# Minibinder mutations against EngB

The target was the bacterial probable GTP-binding protein EngB.

Target sequence: MKISSARFMKSTTRPDDFPRDQRPEIAFCGRSNVGKSSLLNTLTNVRGLARTSSTPGRTQTINFFVINESMYFVDLPGYGYAKVSKTVRESWGPMIEDYLRNREQLNLAVMIVDSRMAPTDSDVMMKQWLDRCRIPTTVVLTKTDKISNNQLHQALRQGTQTLDTKEIIAFSAVTGAGKDAILARISAATTSDPTVRKTHL

Starting binder sequence: NVIEELMIELYAQIHEMVLDPGITLEQVLAHVKKYTEENKDKLGKKEKNYLFVMEDAAKEQNEQMKYYLAEKAKKELGQ

Structure prediction before any mutation:
Amino acid sequence: MKISSARFMKSTTRPDDFPRDQRPEIAFCGRSNVGKSSLLNTLTNVRGLARTSSTPGRTQTINFFVINESMYFVDLPGYGYAKVSKTVRESWGPMIEDYLRNREQLNLAVMIVDSRMAPTDSDVMMKQWLDRCRIPTTVVLTKTDKISNNQLHQALRQGTQTLDTKEIIAFSAVTGAGKDAILARISAATTSDPTVRKTHL
Amino acid sequence: NVIEELMIELYAQIHEMVLDPGITLEQVLAHVKKYTEENKDKLGKKEKNYLFVMEDAAKEQNEQMKYYLAEKAKKELGQ
């Protein structure tokens, strides 16, 4: 797919304030320092788009961006945030679990991991939540321009095994590597709807 | 996981530091290096990668806070 427009729509902490239309949603999750904002900015080609959603010192929120006036990119709050980890972790867990359990228009989760470190216990827990909710998930290894080809092959193998995933893409915001693969996966997630629906299910 | 706990702790310290509008990036990076050195025995062979990851986190947090404060000030002063 090609992204021709991207804009911030809203921030919220409550399900009753989610967008009420039926646009498909692509959720982005990971630690805030793993390059999630750089990924969002690279995919959308909008400088500073994610900065309004990731500002330090703000209440953790779910942020909606309108893409091509036809879908949402959904920026989930970062996990493993230790300053308020006990309180925020408690609030963050129920809020994210509620979104994942109840948001039927969520078509794909993009889970971001820094390629320079093995997936954390928090990354494993997040992937397990996505699996329990049966959300299709693509893992994206970021900052792959900062590691060797041997290290990249190791990171891909380790990510596949540790996160129990068949979908993993290498990405660099610096080189643009993996952008087209991620956009193709997003397009596939939003265009594979059934053509016939039963009325009494 | 000891390394994840060290990442969480240092990230919280960085977050608190960047809330101070007078803090410089040099001061935040110096703290990251000091914290990493203080914990090098726990980090072992992963020390270098840990430092690089946490320095990137510090740069990102500092830039986002400075950007946010600048945009907020423009709106309040009727830029």

All structures and binding effects here were computed rather than measured, so each outcome is a prediction.

## 1. Y50I

The first design replaced binder Tyr50, a helix 3 residue that grazed target Met117. The mutation was predicted to be strongly deleterious, and the starting design remained the running best. The model could not place the variant reliably. Such a faint contact did not explain the loss, though the ring may have supported the binder's own packing.

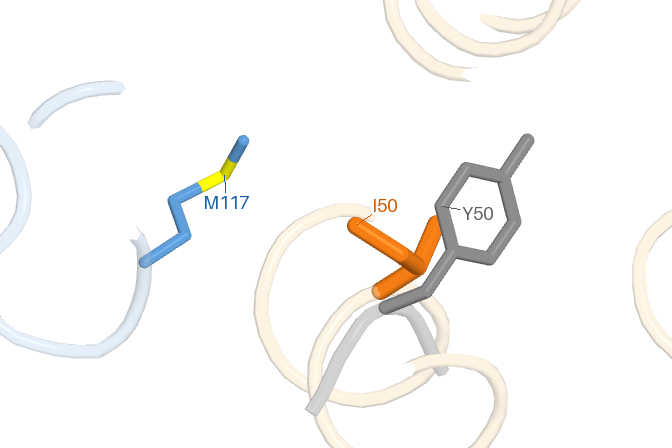
Y50I beside target Met117, with the old side chain gray, the new one orange and the target blue. Here and below, any dashes link polar atoms that lie close in one sampled model; the discussion ignores those that don't recur across predictions.

## 2. L19M

Binder Leu19, on helix 1, lay just within reach of target Gly57. Changing it to methionine was predicted to be neutral, so leucine stayed. Met19 found no consistent partner on the target, suggesting that this position contributed little to the interface.

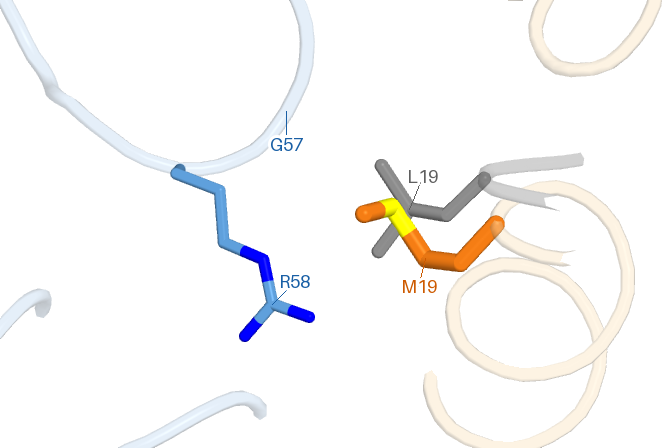
L19M near target Gly57 and Arg58.

## 3. I8D

This mutation put an acid on binder helix 1, where Ile8 had rested against target Gly80. It was predicted to stabilize the complex, and the design became the running best. Asp8 formed a salt bridge with target Arg31. Binder Glu4 also gained a salt bridge to that arginine, and binder Gln61 a hydrogen bond to target Asn33. The benefit probably came from pairing a positive charge that isoleucine could not complement.

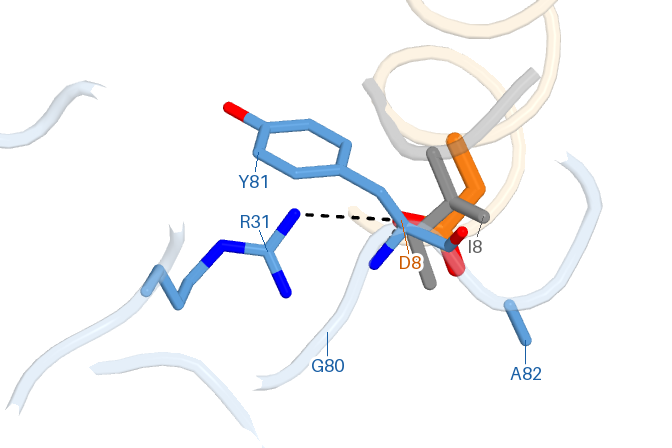
I8D with target Arg31, Gly80, Tyr81 and Ala82.

## 4. I3R

Arginine replaced binder Ile3, which brushed target Met117 from the start of helix 1. By the model, this design was far less likely to bind than the running best, and it was dropped. No dependable binding pose emerged. A long, charged side chain may have been a poor neighbor for the nonpolar methionine.

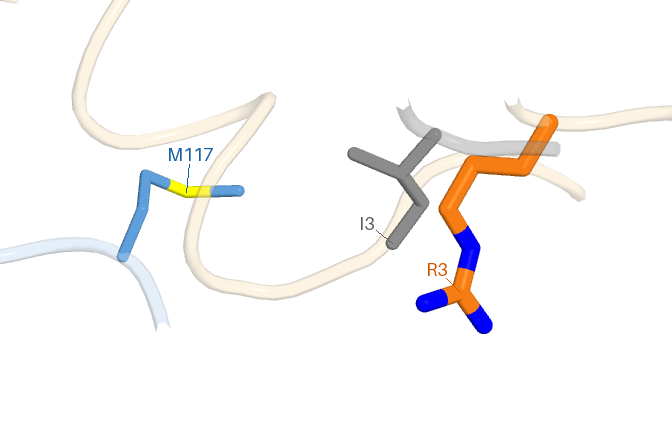
I3R overlaid on the earlier design's pose, beside target Met117.

## 5. D56E

Binder Asp56, on helix 3, formed salt bridges with target Arg116 and Lys143; glutamate kept its charge and added a methylene group. The change was predicted to destabilize the complex severely and was not kept. The variant's placement was uncertain. Charge alone seemed insufficient, perhaps because the salt bridges depended on aspartate's shorter reach.

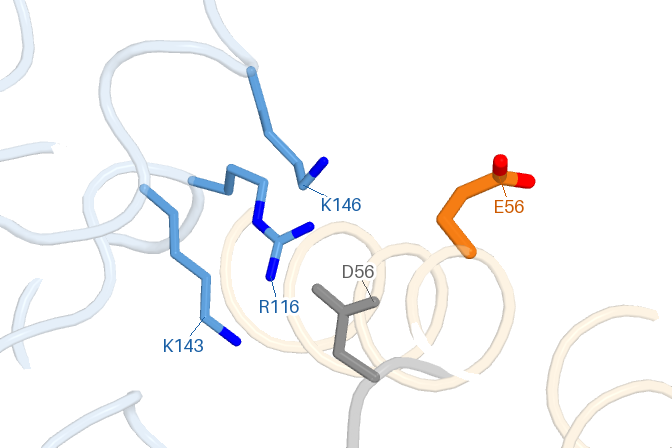
D56E overlaid on the earlier design's pose, with target Arg116, Lys143 and Lys146.

## 6. F52Y

This design added a hydroxyl to binder Phe52, a helix 3 residue in marginal contact with target Arg116. The mutation was predicted to be beneficial and joined I8D in the running best. Tyr52 still only skimmed Arg116, so the contacts did not account for the gain. A more polar ring may have suited the edge of the interface.

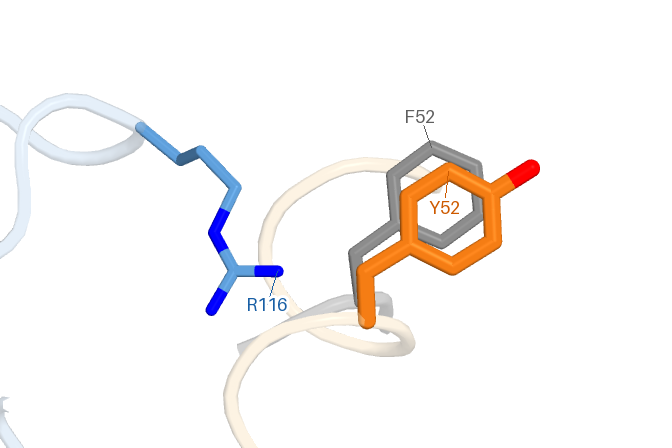
F52Y next to target Arg116.

## 7. Y52N

Binder Tyr52, with its light touch on target Arg116, was next changed to asparagine. The model made binding much less likely, and tyrosine was retained. The variant had no reliable pose. Since phenylalanine and tyrosine both fared better, the aromatic ring probably mattered, possibly by supporting helix 3; asparagine is also a poor helix former.

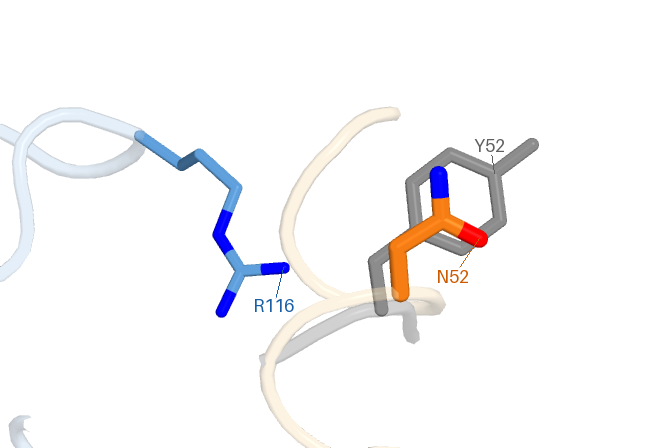
Y52N overlaid on the earlier design's pose, next to target Arg116.

## 8. E60S

Serine took the place of binder Glu60, which lay against target Asn33 from helix 3. A large destabilization was predicted, leaving the running best unchanged. The model did not settle on a bound arrangement. Serine may have been too short to reach Asn33, and it favors helices less than glutamate does.

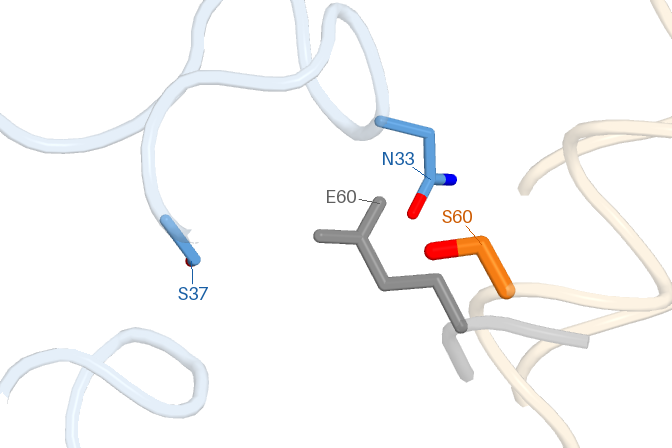
E60S with target Asn33 and Ser37.

## 9. Y11Q

Binder Tyr11, on helix 1, sat against target Ser32, Asn33 and Tyr81. Replacing it with glutamine was predicted to be strongly beneficial, and the running best became I8D+Y11Q+F52Y.

Gln11 kept the contact with target Tyr81 and hydrogen-bonded to target Arg31 and Asn33. Elsewhere, binder Gln64 gained a hydrogen bond to target Asn33, binder Gln61 met target Tyr81, and binder Asn1 met target Asp121. Binder Val18 and Leu19 lost contact with target Pro56. The slimmer amide probably satisfied polar groups on the target loop that the ring had merely covered.

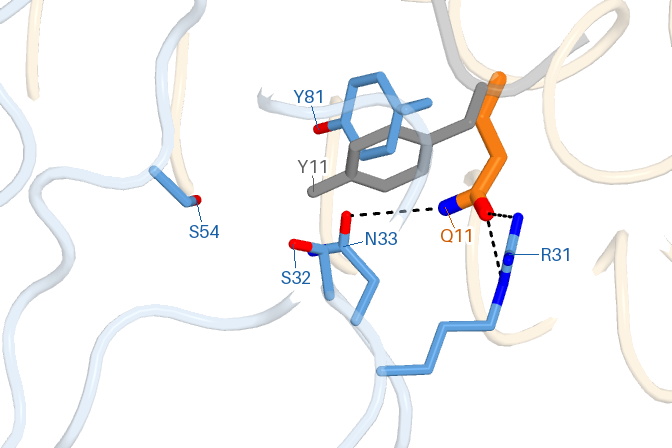
Y11Q among target Arg31, Ser32, Asn33, Ser54 and Tyr81.

## 10. V53F

Binder Val53, nestled against target Arg116 and Met117 from helix 3, was enlarged to phenylalanine. The design was far less likely to bind, by the model, and valine stayed. No trustworthy pose was found. The ring was probably too large for a space that valine fitted closely.

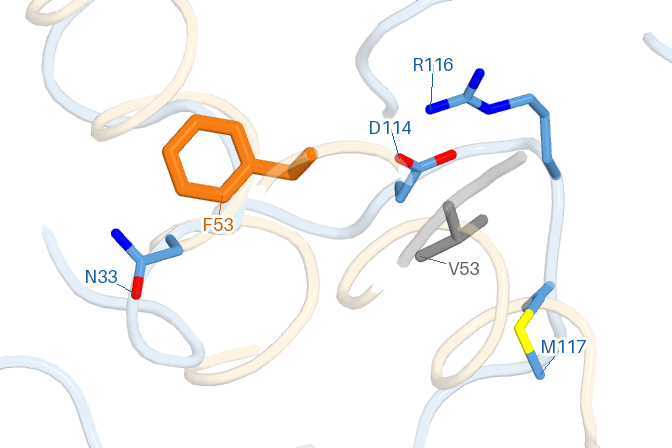
V53F overlaid on the earlier design's pose, with target Asn33, Asp114, Arg116 and Met117.

## 11. Q61L

Leucine replaced binder Gln61, a helix 3 residue that touched target Asn33 and Tyr81 and hydrogen-bonded to the latter. The predicted effect was neutral, and the running best kept glutamine. Leu61 made only glancing contact with Asn33. Binder Asp8 traded its hydrogen bond to the backbone of target Tyr81 for packing, binder Tyr68 reached target Ser53 and Ser54, and binder Asn1 left target Asp121. These gains and losses may have canceled out.

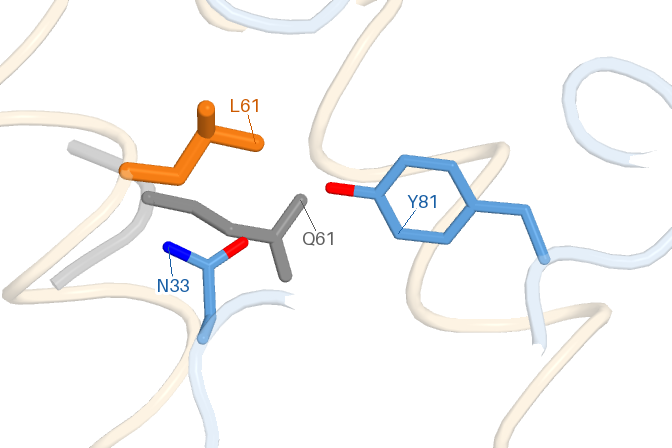
Q61L with target Asn33 and Tyr81.

## 12. A57L

Binder Ala57, on helix 3, scarcely reached target Asn33. Extending it to leucine was predicted to be highly deleterious, so alanine was retained. Leu57 did pack against Asn33, while binder Asp8 met target Lys83 and binder His15 met target Val84. However, Asp8 lost target Gly80 and its hydrogen bond to the backbone of target Tyr81, and binder Gln11 also lost Tyr81. The added bulk probably shifted helix 1 out of a more favorable position.

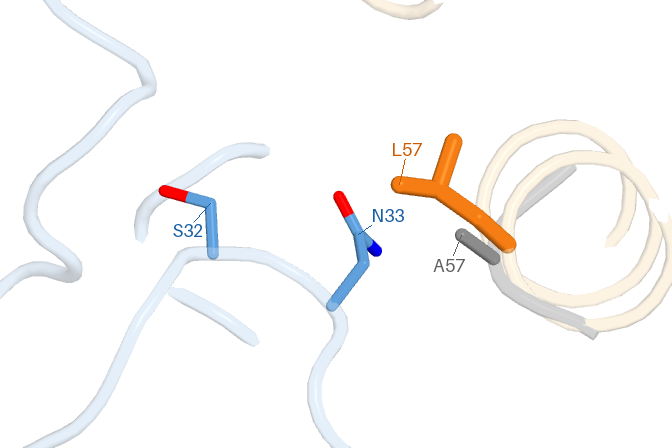
A57L beside target Ser32 and Asn33.

## 13. D56Y

This design substituted tyrosine for binder Asp56, the salt-bridge partner of target Arg116 and Lys143. The mutation was predicted to destabilize the complex greatly and was discarded. Its binding geometry remained unresolved. Tyrosine removed the charge and added bulk; together with D56E, this suggested that the site needed a short acid.

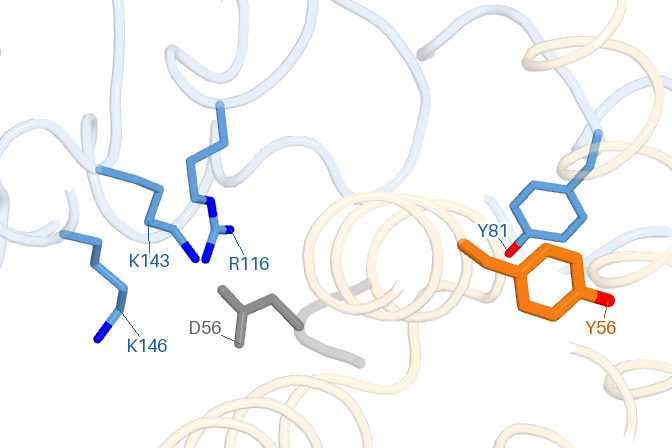
D56Y overlaid on the earlier design's pose, with target Tyr81, Arg116, Lys143 and Lys146.

## 14. E4L

Binder Glu4, on helix 1, was changed to leucine. The glutamate had sat near the like charge of target Asp121 while forming a salt bridge with target Arg31 and touching target Thr120. It had also hydrogen-bonded to target Ser122 and to the backbone of Asp121 and Ser122. The prediction was strongly deleterious, and glutamate stayed. The model gave no credible pose. Losing the polar network probably outweighed any relief from charge repulsion.

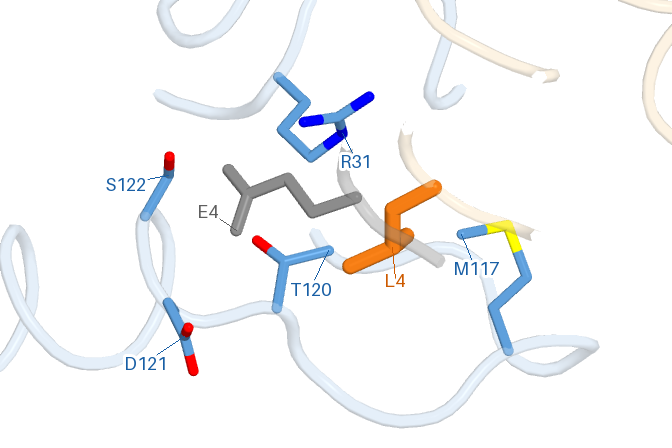
E4L with target Arg31, Met117, Thr120, Asp121 and Ser122.

## 15. Q11F

Phenylalanine replaced binder Gln11, which hydrogen-bonded to target Arg31 and Asn33 and leaned on target Tyr81. By the model, binding became far less likely, and glutamine was kept. Phe11 contacted target Ser32, Asn33, Gly80, Tyr81 and Val84, and binder His15 also reached Val84. Binder Asp8 lost Gly80, and binder Gln61 lost Asn33. As with tyrosine, aromatic packing seemed a poor substitute for the amide's hydrogen bonds.

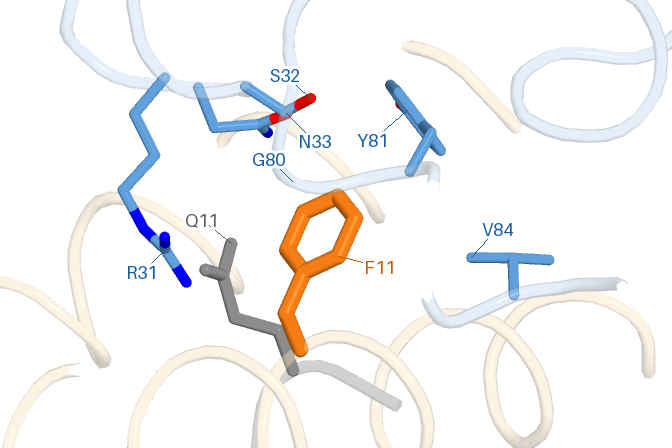
Q11F among target Arg31, Ser32, Asn33, Gly80, Tyr81 and Val84.

## The overall best design

The best design carried I8D+Y11Q+F52Y. It was predicted to be far more likely to bind than the start, and its interface was modeled with confidence.

Final binder sequence: NVIEELMDELQAQIHEMVLDPGITLEQVLAHVKKYTEENKDKLGKKEKNYLYVMEDAAKEQNEQMKYYLAEKAKKELGQ

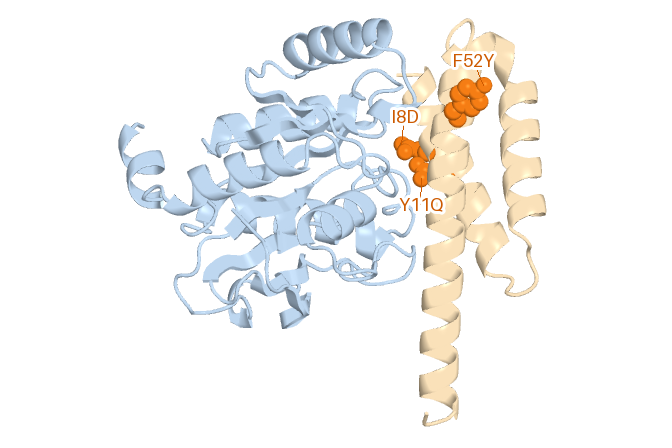
The final complex, with the target pale blue, the binder pale orange and the side chains of I8D+Y11Q+F52Y as orange spheres.

## What EngB wants from a binder

On binder helix 1, the predictions favored polar partners: the acids Glu4 and Asp8 for target Arg31, and the amide of Gln11 for target Arg31 and Asn33. On helix 3, they favored the short acid Asp56 for target Arg116 and Lys143, the longer Glu60 for target Asn33, and compact residues at 53 and 57. Near target Arg116 and Met117, they preferred a nonpolar Ile3 and aromatic Tyr50 and Tyr52 on the binder, although the contacts explained little of this.

Binder positions 19 and 61 each tolerated the substitution tried. The predictions argued against aromatic rings at 11, extra bulk at 53, 56 or 57, arginine at 3, and removing the rings at 50 and 52 or the acids at 4, 56 and 60.